Engineer: The site on this target, methylmalonyl-CoA epimerase from Pseudomonadota, has a tryptophan set in a helix, with acidic residues nearby. The binder is a nanobody, numbered sequentially along its chain.

Target: MSEPISVSGVGQIARTVSDLAQSVAWYSDVLGLRHLYTFGNMAFFECGETRLMLTETEALAPESIVYFSSSDIVGDSNTLIARGVEFVQAPQLVHQHEDGSQEWMGFFNDPDGRPLGLMERRVGN

Starting binder: QVQLQESGGGLVQAGGSLRLSCAASGRTESLVAMGWFRQAPGKEREFVAAIFLIGSYRYDADSVKGRFAISRDNAKNTVYLQMNSLKPEDTAVYYCAAQLTYRLFRKEKYYDYWGQGTQVTVSS

The predicted pose of the binder on its target:
């Protein structure tokens, strides 16, 4: 039997940005993520067990949308709106599971005008 | 609507200092950043400095780094540009500008509101 691989989760997500210092300030001061350190053209943020890496580049790559987990998506979105974050879609129910739990999502733009998500799975009861 | 009013311009000798002020009025709670551009006669308008209105992030153009400092007083809805070690090439009309959305500071197309400008003249 072949040995199974030991992948256990997403360790890090990389995202390109056009201006590293300004994006670092936005992620830390506006979104409230903890900035860990910056090395050269790369900056790293704590995001639960996953590390978020920003890489400065002149040619922005196509991006997967990172969805940040929220324990209060309506409250968090209102706070971000008050801080000037541009929401392109307000939080709304996108799916209800058979056990009654709900998937909620909203979308907002980063300083490069590209989407990021907020998500909350509300326990059905 | 937001209105921006610059003040503090004038004539100063090379090596001197000047402090520009920009007071914002109207729906100022919608602003996320403010900054300064300048335009010398016959030249394109160029970025000077900008600051987020929350947090501590600010950014200065290379041509003024170490000599100019942007700051803010949120209670007065005002940003300042402290200009030290002035040179004749700093002579320009200085414009205050403000952003409604977080976008790159250096691109004038990302600023939604503009002041009328204040003249700064640096004599040799």
């Amino acid at each position: 039997m072949s040995e199974p691989i030991s992948v256990s989760g997403v360790g890090q997500i990389a995202r390109t940005v056009s201006d590293l210092a300004q994006s670092v300030a936005w992620y830390s001061d506006v979104l409230g993520l903890r900035h860990l350190y910056t090395f050269g053209n790369m900056a790293f943020f704590e995001c639960g067990e996953t590390r978020l890496m920003l890489t400065e580049t002149e040619a922005l790559a196509p991006e997967s949308i990172v969805y940040f987990s929220s324990s209060d998506i309506v409250g968090d979105s209102n706070t971000l709106i008050a801080r000037g974050v541009e929401f392109v879609q307000a939080p709304q129910l996108v799916h209800q599971h058979e056990d009654g739990s709900q998937e909620w999502m909203g979308f907002f733009n980063d300083p490069d005008g590209r989407p990021l998500g907020l998500m909350e799975r509300r326990v059905g009861n | 609507q937001v209105q921006l009013q610059e003040s503090g311009g004038g004539l100063v000798q090379a090596g001197g200092s000047l402090r520009l002020s920009c007071a914002a009025s109207g729906r100022t709670e919608s602003l996320v950043a403010m900054g300064w551009f300048r335009q010398a006669p016959g030249k394109e308008r160029e970025f000077v400095a900008a600051i987020f209105l929350i947090g501590s992030y600010r950014y200065d153009a290379d041509s003024v780094k170490g000599r100019f400092a942007i700051s803010r007083d949120n209670a007065k809805n005002t940003v300042y540009l402290q200009m030290n070690s002035l040179k004749p090439e700093d002579t320009a009309v200085y414009y205050c500008a403000a952003q409604l959305t977080y976008r790159l500071f250096r691109k004038e197309k990302y600023y939604d509101y503009w002041g009328q400008g204040t003249q700064v003249t640096v004599s040799s």

Analyst: That is the target's Trp26, which the binder meets with Phe52 in CDR2 and Tyr102 in CDR3. All structures and binding outcomes here are computed, and none has been measured.

Engineer: The starting binder is our reference. Its Thr101, in CDR3, rests against the target's Glu86. Say whether T101H raises predicted binding.

Analyst: It does, and this candidate becomes the reference. Histidine rests against the same glutamate, so the contacts don't explain the gain.

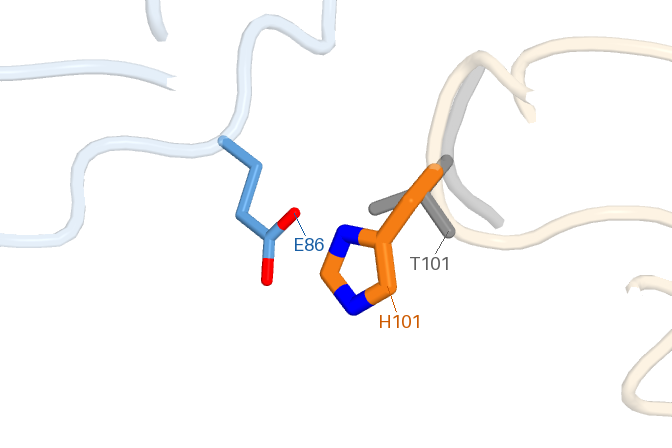
T101H beside the target's Glu86, with the old side chain in gray, the new one in orange and the target in blue. In every panel, a dashed line is a polar contact in that particular model; the text follows the consensus of the predictions, so the two can differ.

Engineer: Will the target be bound less tightly after H101Y, which replaces that histidine beside Glu86?

Analyst: Yes, less tightly, by prediction. Tyrosine still meets Glu86, but the binder's Phe52 loses the target's Trp26. The larger ring may shift how the binder sits.

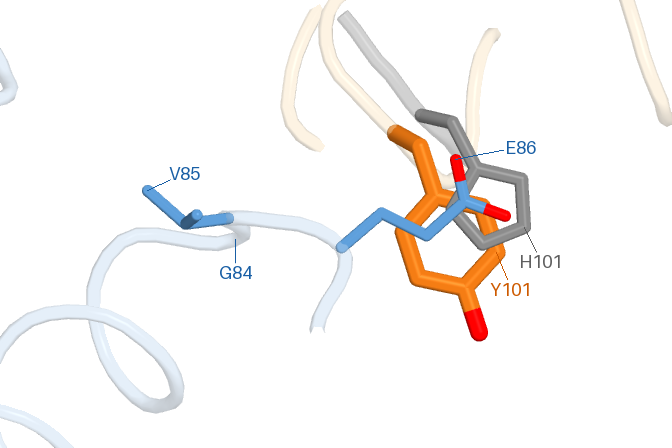
H101Y with the target's Gly84, Val85 and Glu86.

Engineer: The binder's Ser56 and Leu100 graze the target's Asp29 and Gly84, respectively. Its Tyr102 lies against the target's Trp26, Val30 and Gly84 and hydrogen-bonds to the Arg83 backbone. True or false: S56K+L100D+Y102N would boost affinity.

Analyst: False; predicted affinity stays about level, so the reference stands. Lys56 makes a backbone hydrogen bond with Asp29, and Asp100 still grazes Gly84. Asn102 gives up Val30 but hydrogen-bonds to the target's Trp26 and backbone from Arg83 to Val85. Polar gains may offset lost packing.

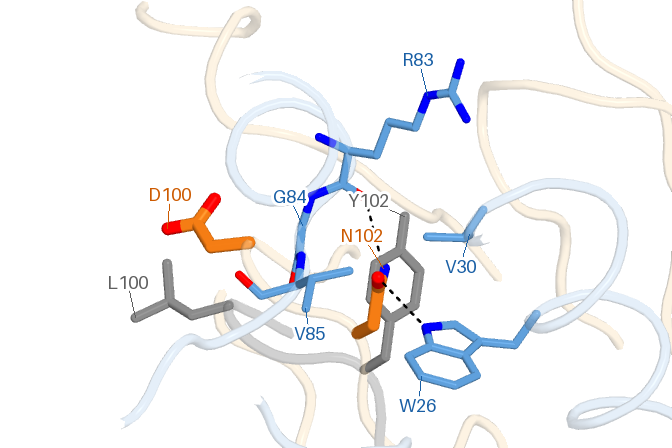
Y102N and L100D with the target's Trp26, Val30, Arg83, Gly84 and Val85.

Engineer: Phe105 in CDR3 leans on the target's Gln22 and makes a backbone hydrogen bond with it. Say whether F105Y raises binding.

Analyst: It doesn't; it lowers predicted binding. Tyrosine adds a hydrogen bond to the target's Asp19, but the binder's Phe52 loses the target's Ala25 and Trp26, and its Val32 loses Gly84. Fitting the hydroxyl may cost more than the bond returns.

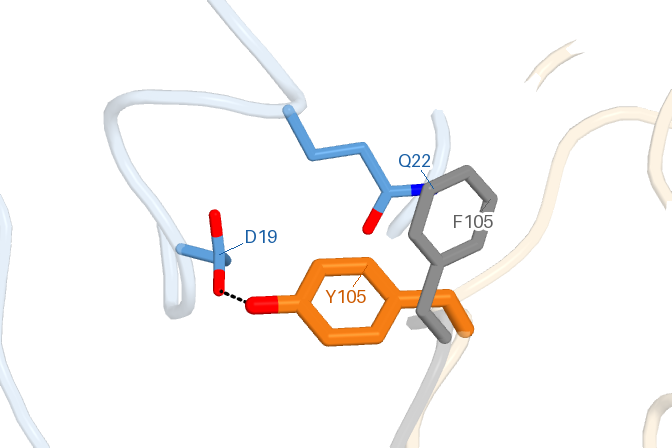
F105Y with the target's Asp19 and Gln22.

Engineer: Arg106 in CDR3 forms a salt bridge with the target's Asp19. Will the target be bound less tightly after R106Y?

Analyst: Yes, far less tightly in the model. Tyrosine touches Asp19 but has no charge to pair with it, which is the likely cause. The binder's Tyr102 also loses its bond to the target's Arg83 backbone.

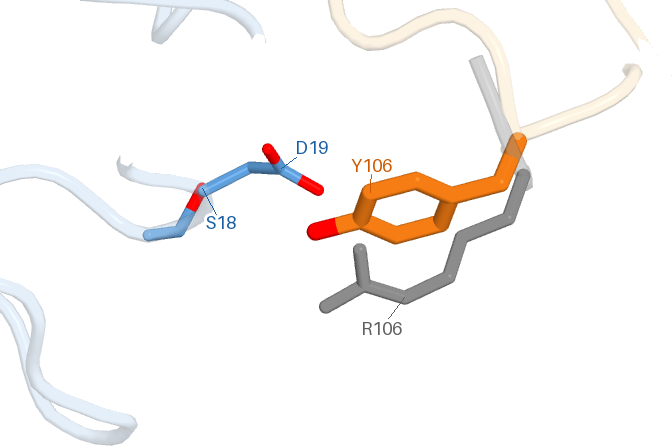
R106Y with the target's Ser18 and Asp19.

Engineer: The binder's Gly55 skims the target's Asp29, its Tyr57 covers Ala21, Gln22 and Ala25, and its Leu104 brushes Ser18, Asp19, Gln22 and Pro111. True or false: G55S+Y57F+L104I would boost affinity.

Analyst: True, predicted affinity goes up, and all three mutations enter the reference. Ser55 hydrogen-bonds to Asp29, and Phe57 covers the same helix patch. Ile104 settles against the target's Pro111 and Asp112, with a backbone bond to Pro111. The binder's Tyr59 also gains a hydrogen bond to Asp19. Firmer contacts in both loops plausibly help, but no mutation can be credited alone.

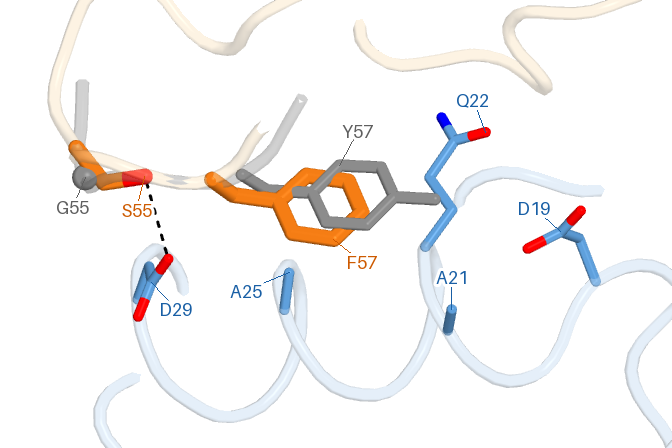
Y57F and G55S with the target's Asp19, Ala21, Gln22, Ala25 and Asp29.

Engineer: In CDR3, Leu100 hardly reaches the target's Gly84, while His101 sits against Glu86. Say whether L100K+H101T raises binding.

Analyst: It does in the prediction, giving a new reference. Lys100 has no lasting contact, while the restored Thr101 now hydrogen-bonds to Glu86. The binder's Arg103 trades a salt bridge with Glu86 for a bond to the target's Pro111 backbone. Histidine did better than threonine earlier, so either the lysine supplies the gain or the changed surroundings favor threonine.

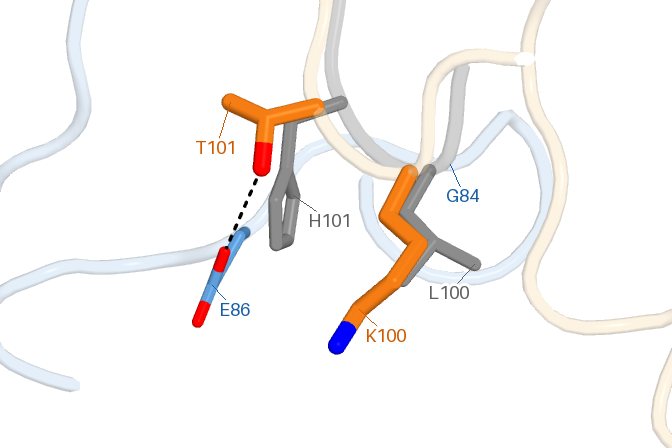
H101T and L100K with the target's Gly84 and Glu86.

Engineer: The binder's Phe57 covers the target's Ala21, Gln22 and Ala25, its Tyr59 bonds to Asp19, and its Arg103 makes backbone-mediated bonds with Gln22 and Pro111. Will the target be bound less tightly after F57M+Y59P+R103T?

Analyst: Yes, predicted binding is far weaker. No reliable placement of the binder emerges, so there are no new contacts to interpret. Losing two aromatic rings could matter, as could proline's constraint on the backbone.

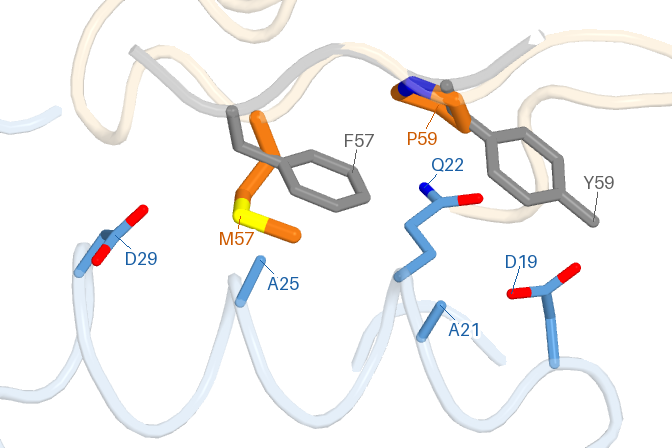
F57M and Y59P, laid onto the earlier design's pose, with the target's Asp19, Ala21, Gln22, Ala25 and Asp29.

Engineer: The binder's Thr101 hydrogen-bonds to the target's Glu86. True or false: T101S would boost affinity.

Analyst: False; computed affinity stays about level. Serine keeps the bond, suggesting that threonine's methyl adds little. The reference keeps threonine.

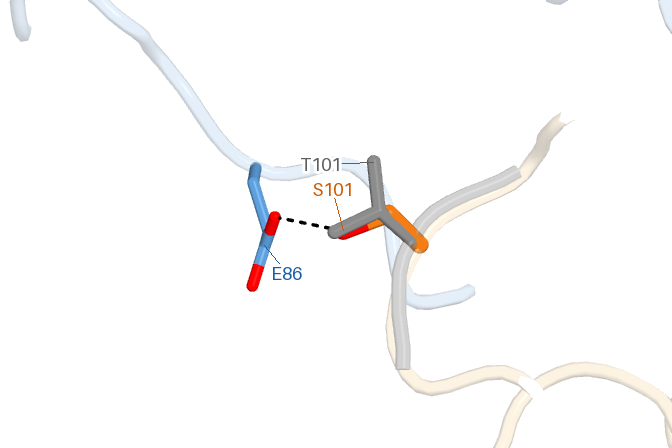
T101S with the target's Glu86.

Engineer: Ile54 in CDR2 nestles against the target's Val30 and Arg83. Say whether I54T raises binding.

Analyst: It doesn't; predicted binding falls. Threonine holds neither contact, and the binder's Phe52 slips off the target's Trp26. A smaller, polar side chain probably cannot fill this nonpolar spot.

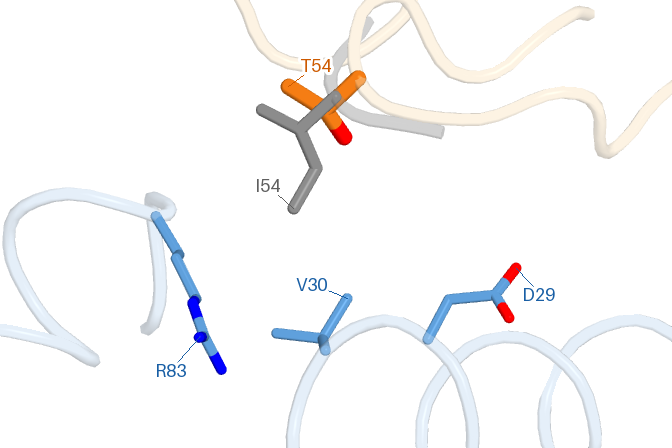
I54T with the target's Asp29, Val30 and Arg83.

Engineer: The binder's Tyr102 still lies against the target's Trp26, Val30 and Gly84, bonded to the Arg83 backbone. Its Arg106 pairs with Asp19 and bonds to the Ser18 backbone. Will the target be bound less tightly after Y102W+R106H?

Analyst: Yes, much less tightly, as modelled. Trp102 keeps tyrosine's contacts and adds the target's Val85, whereas His106 only grazes Asp19. The lost salt bridge is the likelier cause, given R106Y, though tryptophan may contribute.

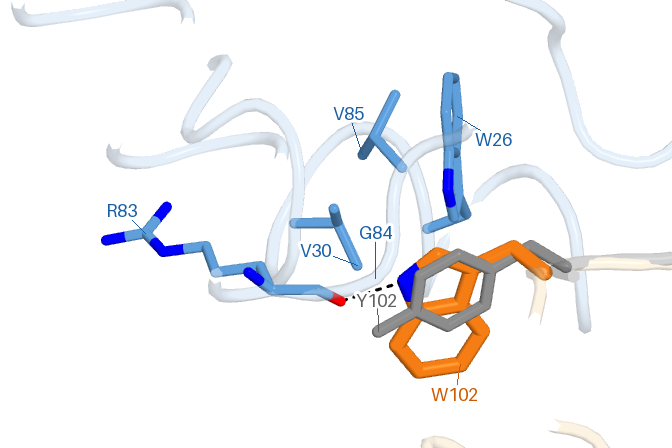
Y102W with the target's Trp26, Val30, Arg83, Gly84 and Val85.

Engineer: Phe52 in CDR2 touches the target's Ala25 and Trp26. True or false: F52L would boost affinity.

Analyst: False; expected affinity is about the same, and phenylalanine stays. Leucine keeps only Ala25, while the binder's Tyr102 picks up the target's Val85. So the Phe52 contact with Trp26 seems dispensable, and its loss in earlier candidates may only signal a shifted fit.

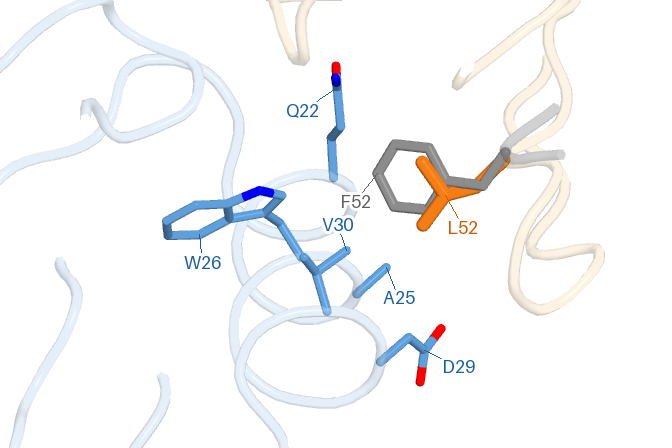
F52L with the target's Gln22, Ala25, Trp26, Asp29 and Val30.

Engineer: The binder's Ile54 meets the target's Val30 and Arg83, its Phe57 meets Ala21, Gln22 and Ala25, and its Ile104 meets Pro111 and Asp112. Say whether I54N+F57Y+I104L raises binding.

Analyst: It doesn't; it sharply lowers predicted binding. Tyr57 adds a bond to the Gln22 backbone, and Leu104 bonds to the Pro111 backbone but loses Asp112. Asn54 has no stable contact, and the binder's Tyr59 loses its bond to the target's Asp19. A polar residue at 54 is again suspect, but the two reversions may share the cost.

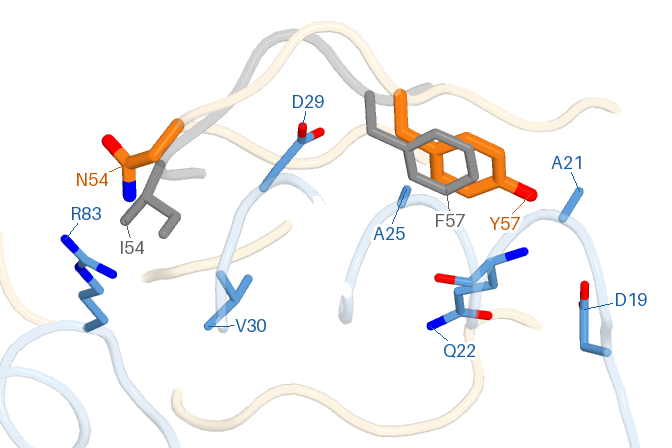
F57Y and I54N with the target's Asp19, Ala21, Gln22, Ala25, Asp29, Val30 and Arg83.

Engineer: The binder's Tyr59 touches and hydrogen-bonds to the target's Asp19, and its Phe105 leans on Gln22 with a backbone bond. Will the target be bound less tightly after Y59S+F105Y?

Analyst: Yes, the prediction is far weaker binding. Ser59 falls out of contact, and Tyr105 bonds to Asp19 but loses the backbone bond with Gln22. F105Y was unfavorable alone, and removing Tyr59 probably compounds that.

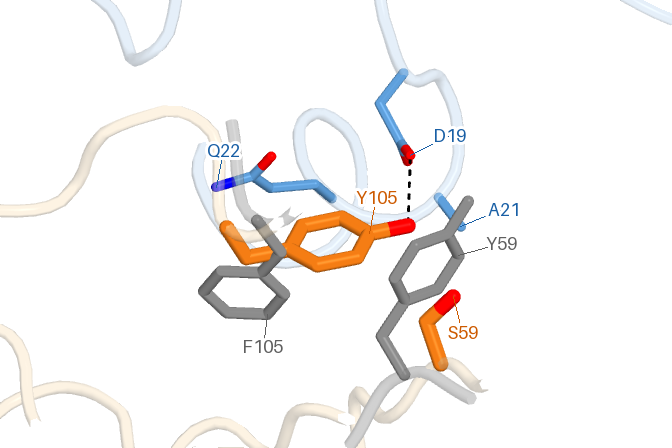
F105Y and Y59S with the target's Asp19, Ala21 and Gln22.

Engineer: Arg103 in CDR3 bonds through its backbone to the target's Gln22, and also to the Pro111 backbone. True or false: R103Q would boost affinity.

Analyst: False; modelled affinity hardly moves, and the reference is unchanged. Glutamine keeps the Gln22 bond and drops the other, suggesting that the backbone matters more here than the charge.

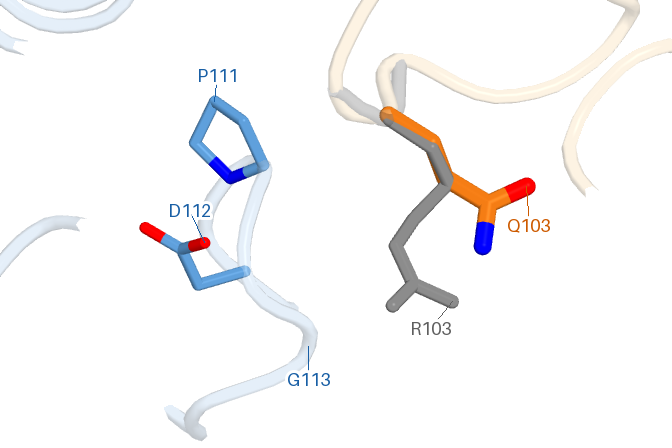
R103Q with the target's Pro111, Asp112 and Gly113.

Engineer: Say whether Y102R raises binding. It replaces the binder tyrosine that touches the target's Trp26, Val30 and Gly84 and bonds to the Arg83 backbone.

Analyst: It doesn't; predicted binding drops steeply, and the model cannot place the binder with confidence. A long, charged side chain probably suits this largely nonpolar spot poorly. Small, neutral asparagine was tolerated there, though alongside other mutations.

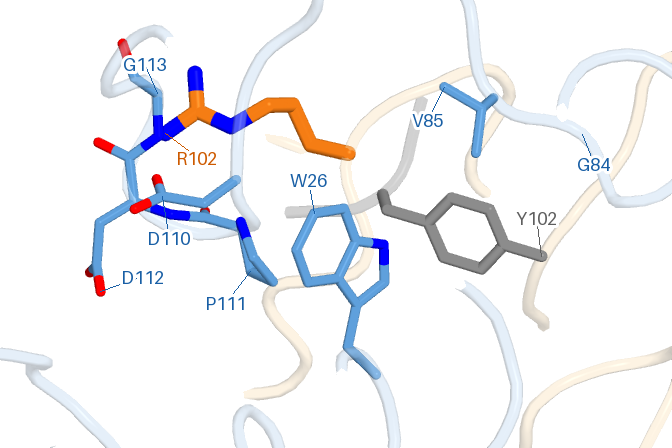
Y102R, laid onto the earlier design's pose, with the target's Trp26, Gly84, Val85 and Asp110 through Gly113.

Engineer: The binder's Phe52 rests on the target's Ala25 and Trp26, and its Ile104 on Pro111 and Asp112. Will the target be bound less tightly after F52S+I104L?

Analyst: Yes, less tightly, by prediction. Ser52 makes no lasting contact, and Leu104 again holds Pro111 but not Asp112. Serine may be too small where leucine sufficed, but the two effects can't be separated.

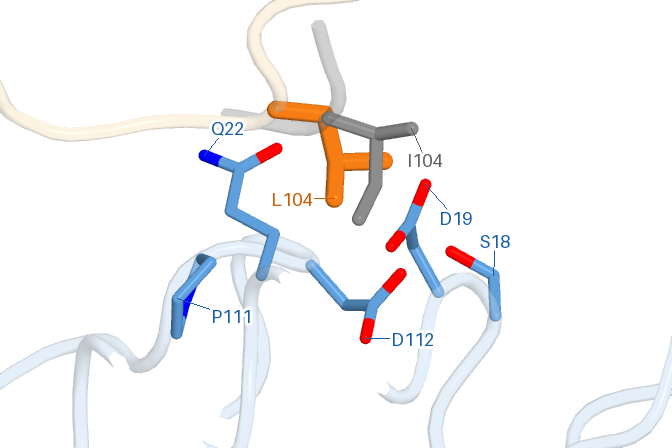
I104L with the target's Ser18, Asp19, Gln22, Pro111 and Asp112.

Engineer: Which design comes out best overall?

Analyst: The reference carrying G55S+Y57F+L100K+L104I, with Thr101 as it began. It is predicted to bind far better than the starting binder, with a confidently modelled interface.

Final binder: QVQLQESGGGLVQAGGSLRLSCAASGRTESLVAMGWFRQAPGKEREFVAAIFLISSFRYDADSVKGRFAISRDNAKNTVYLQMNSLKPEDTAVYYCAAQKTYRIFRKEKYYDYWGQGTQVTVSS

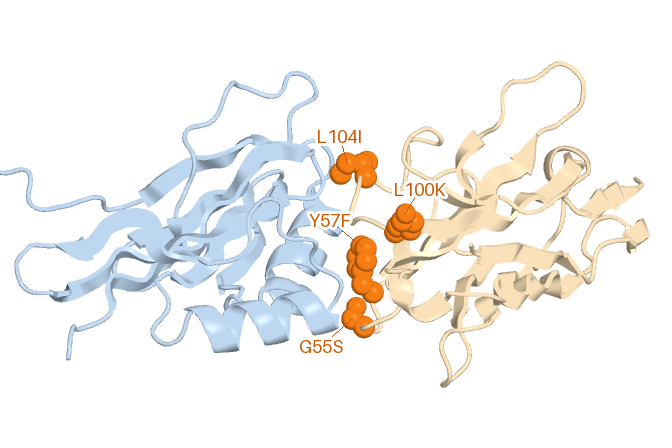
The final complex, with the target in pale blue, the binder in pale orange and side chains that differ from the start as orange spheres.

Engineer: What does this target want from a binder?

Analyst: The predictions favor nonpolar packing around the target's Trp26 helix, edged by polar partners for its acids. The clearest binder preferences are Arg106 pairing with the target's Asp19, Ile54 against Val30 and Arg83, Tyr102 against Trp26, and Phe105 on Gln22. The binder's Ser55 at Asp29, Phe57 on the helix, Tyr59 at Asp19 and Ile104 at Pro111 also appear favorable, though none is tested alone.

There is latitude for threonine or serine at binder position 101, phenylalanine or leucine at 52, and arginine or glutamine at 103. The predictions argue against losing the charge at 106, a small polar residue at 54, arginine at 102, and tyrosine at 101 or 105.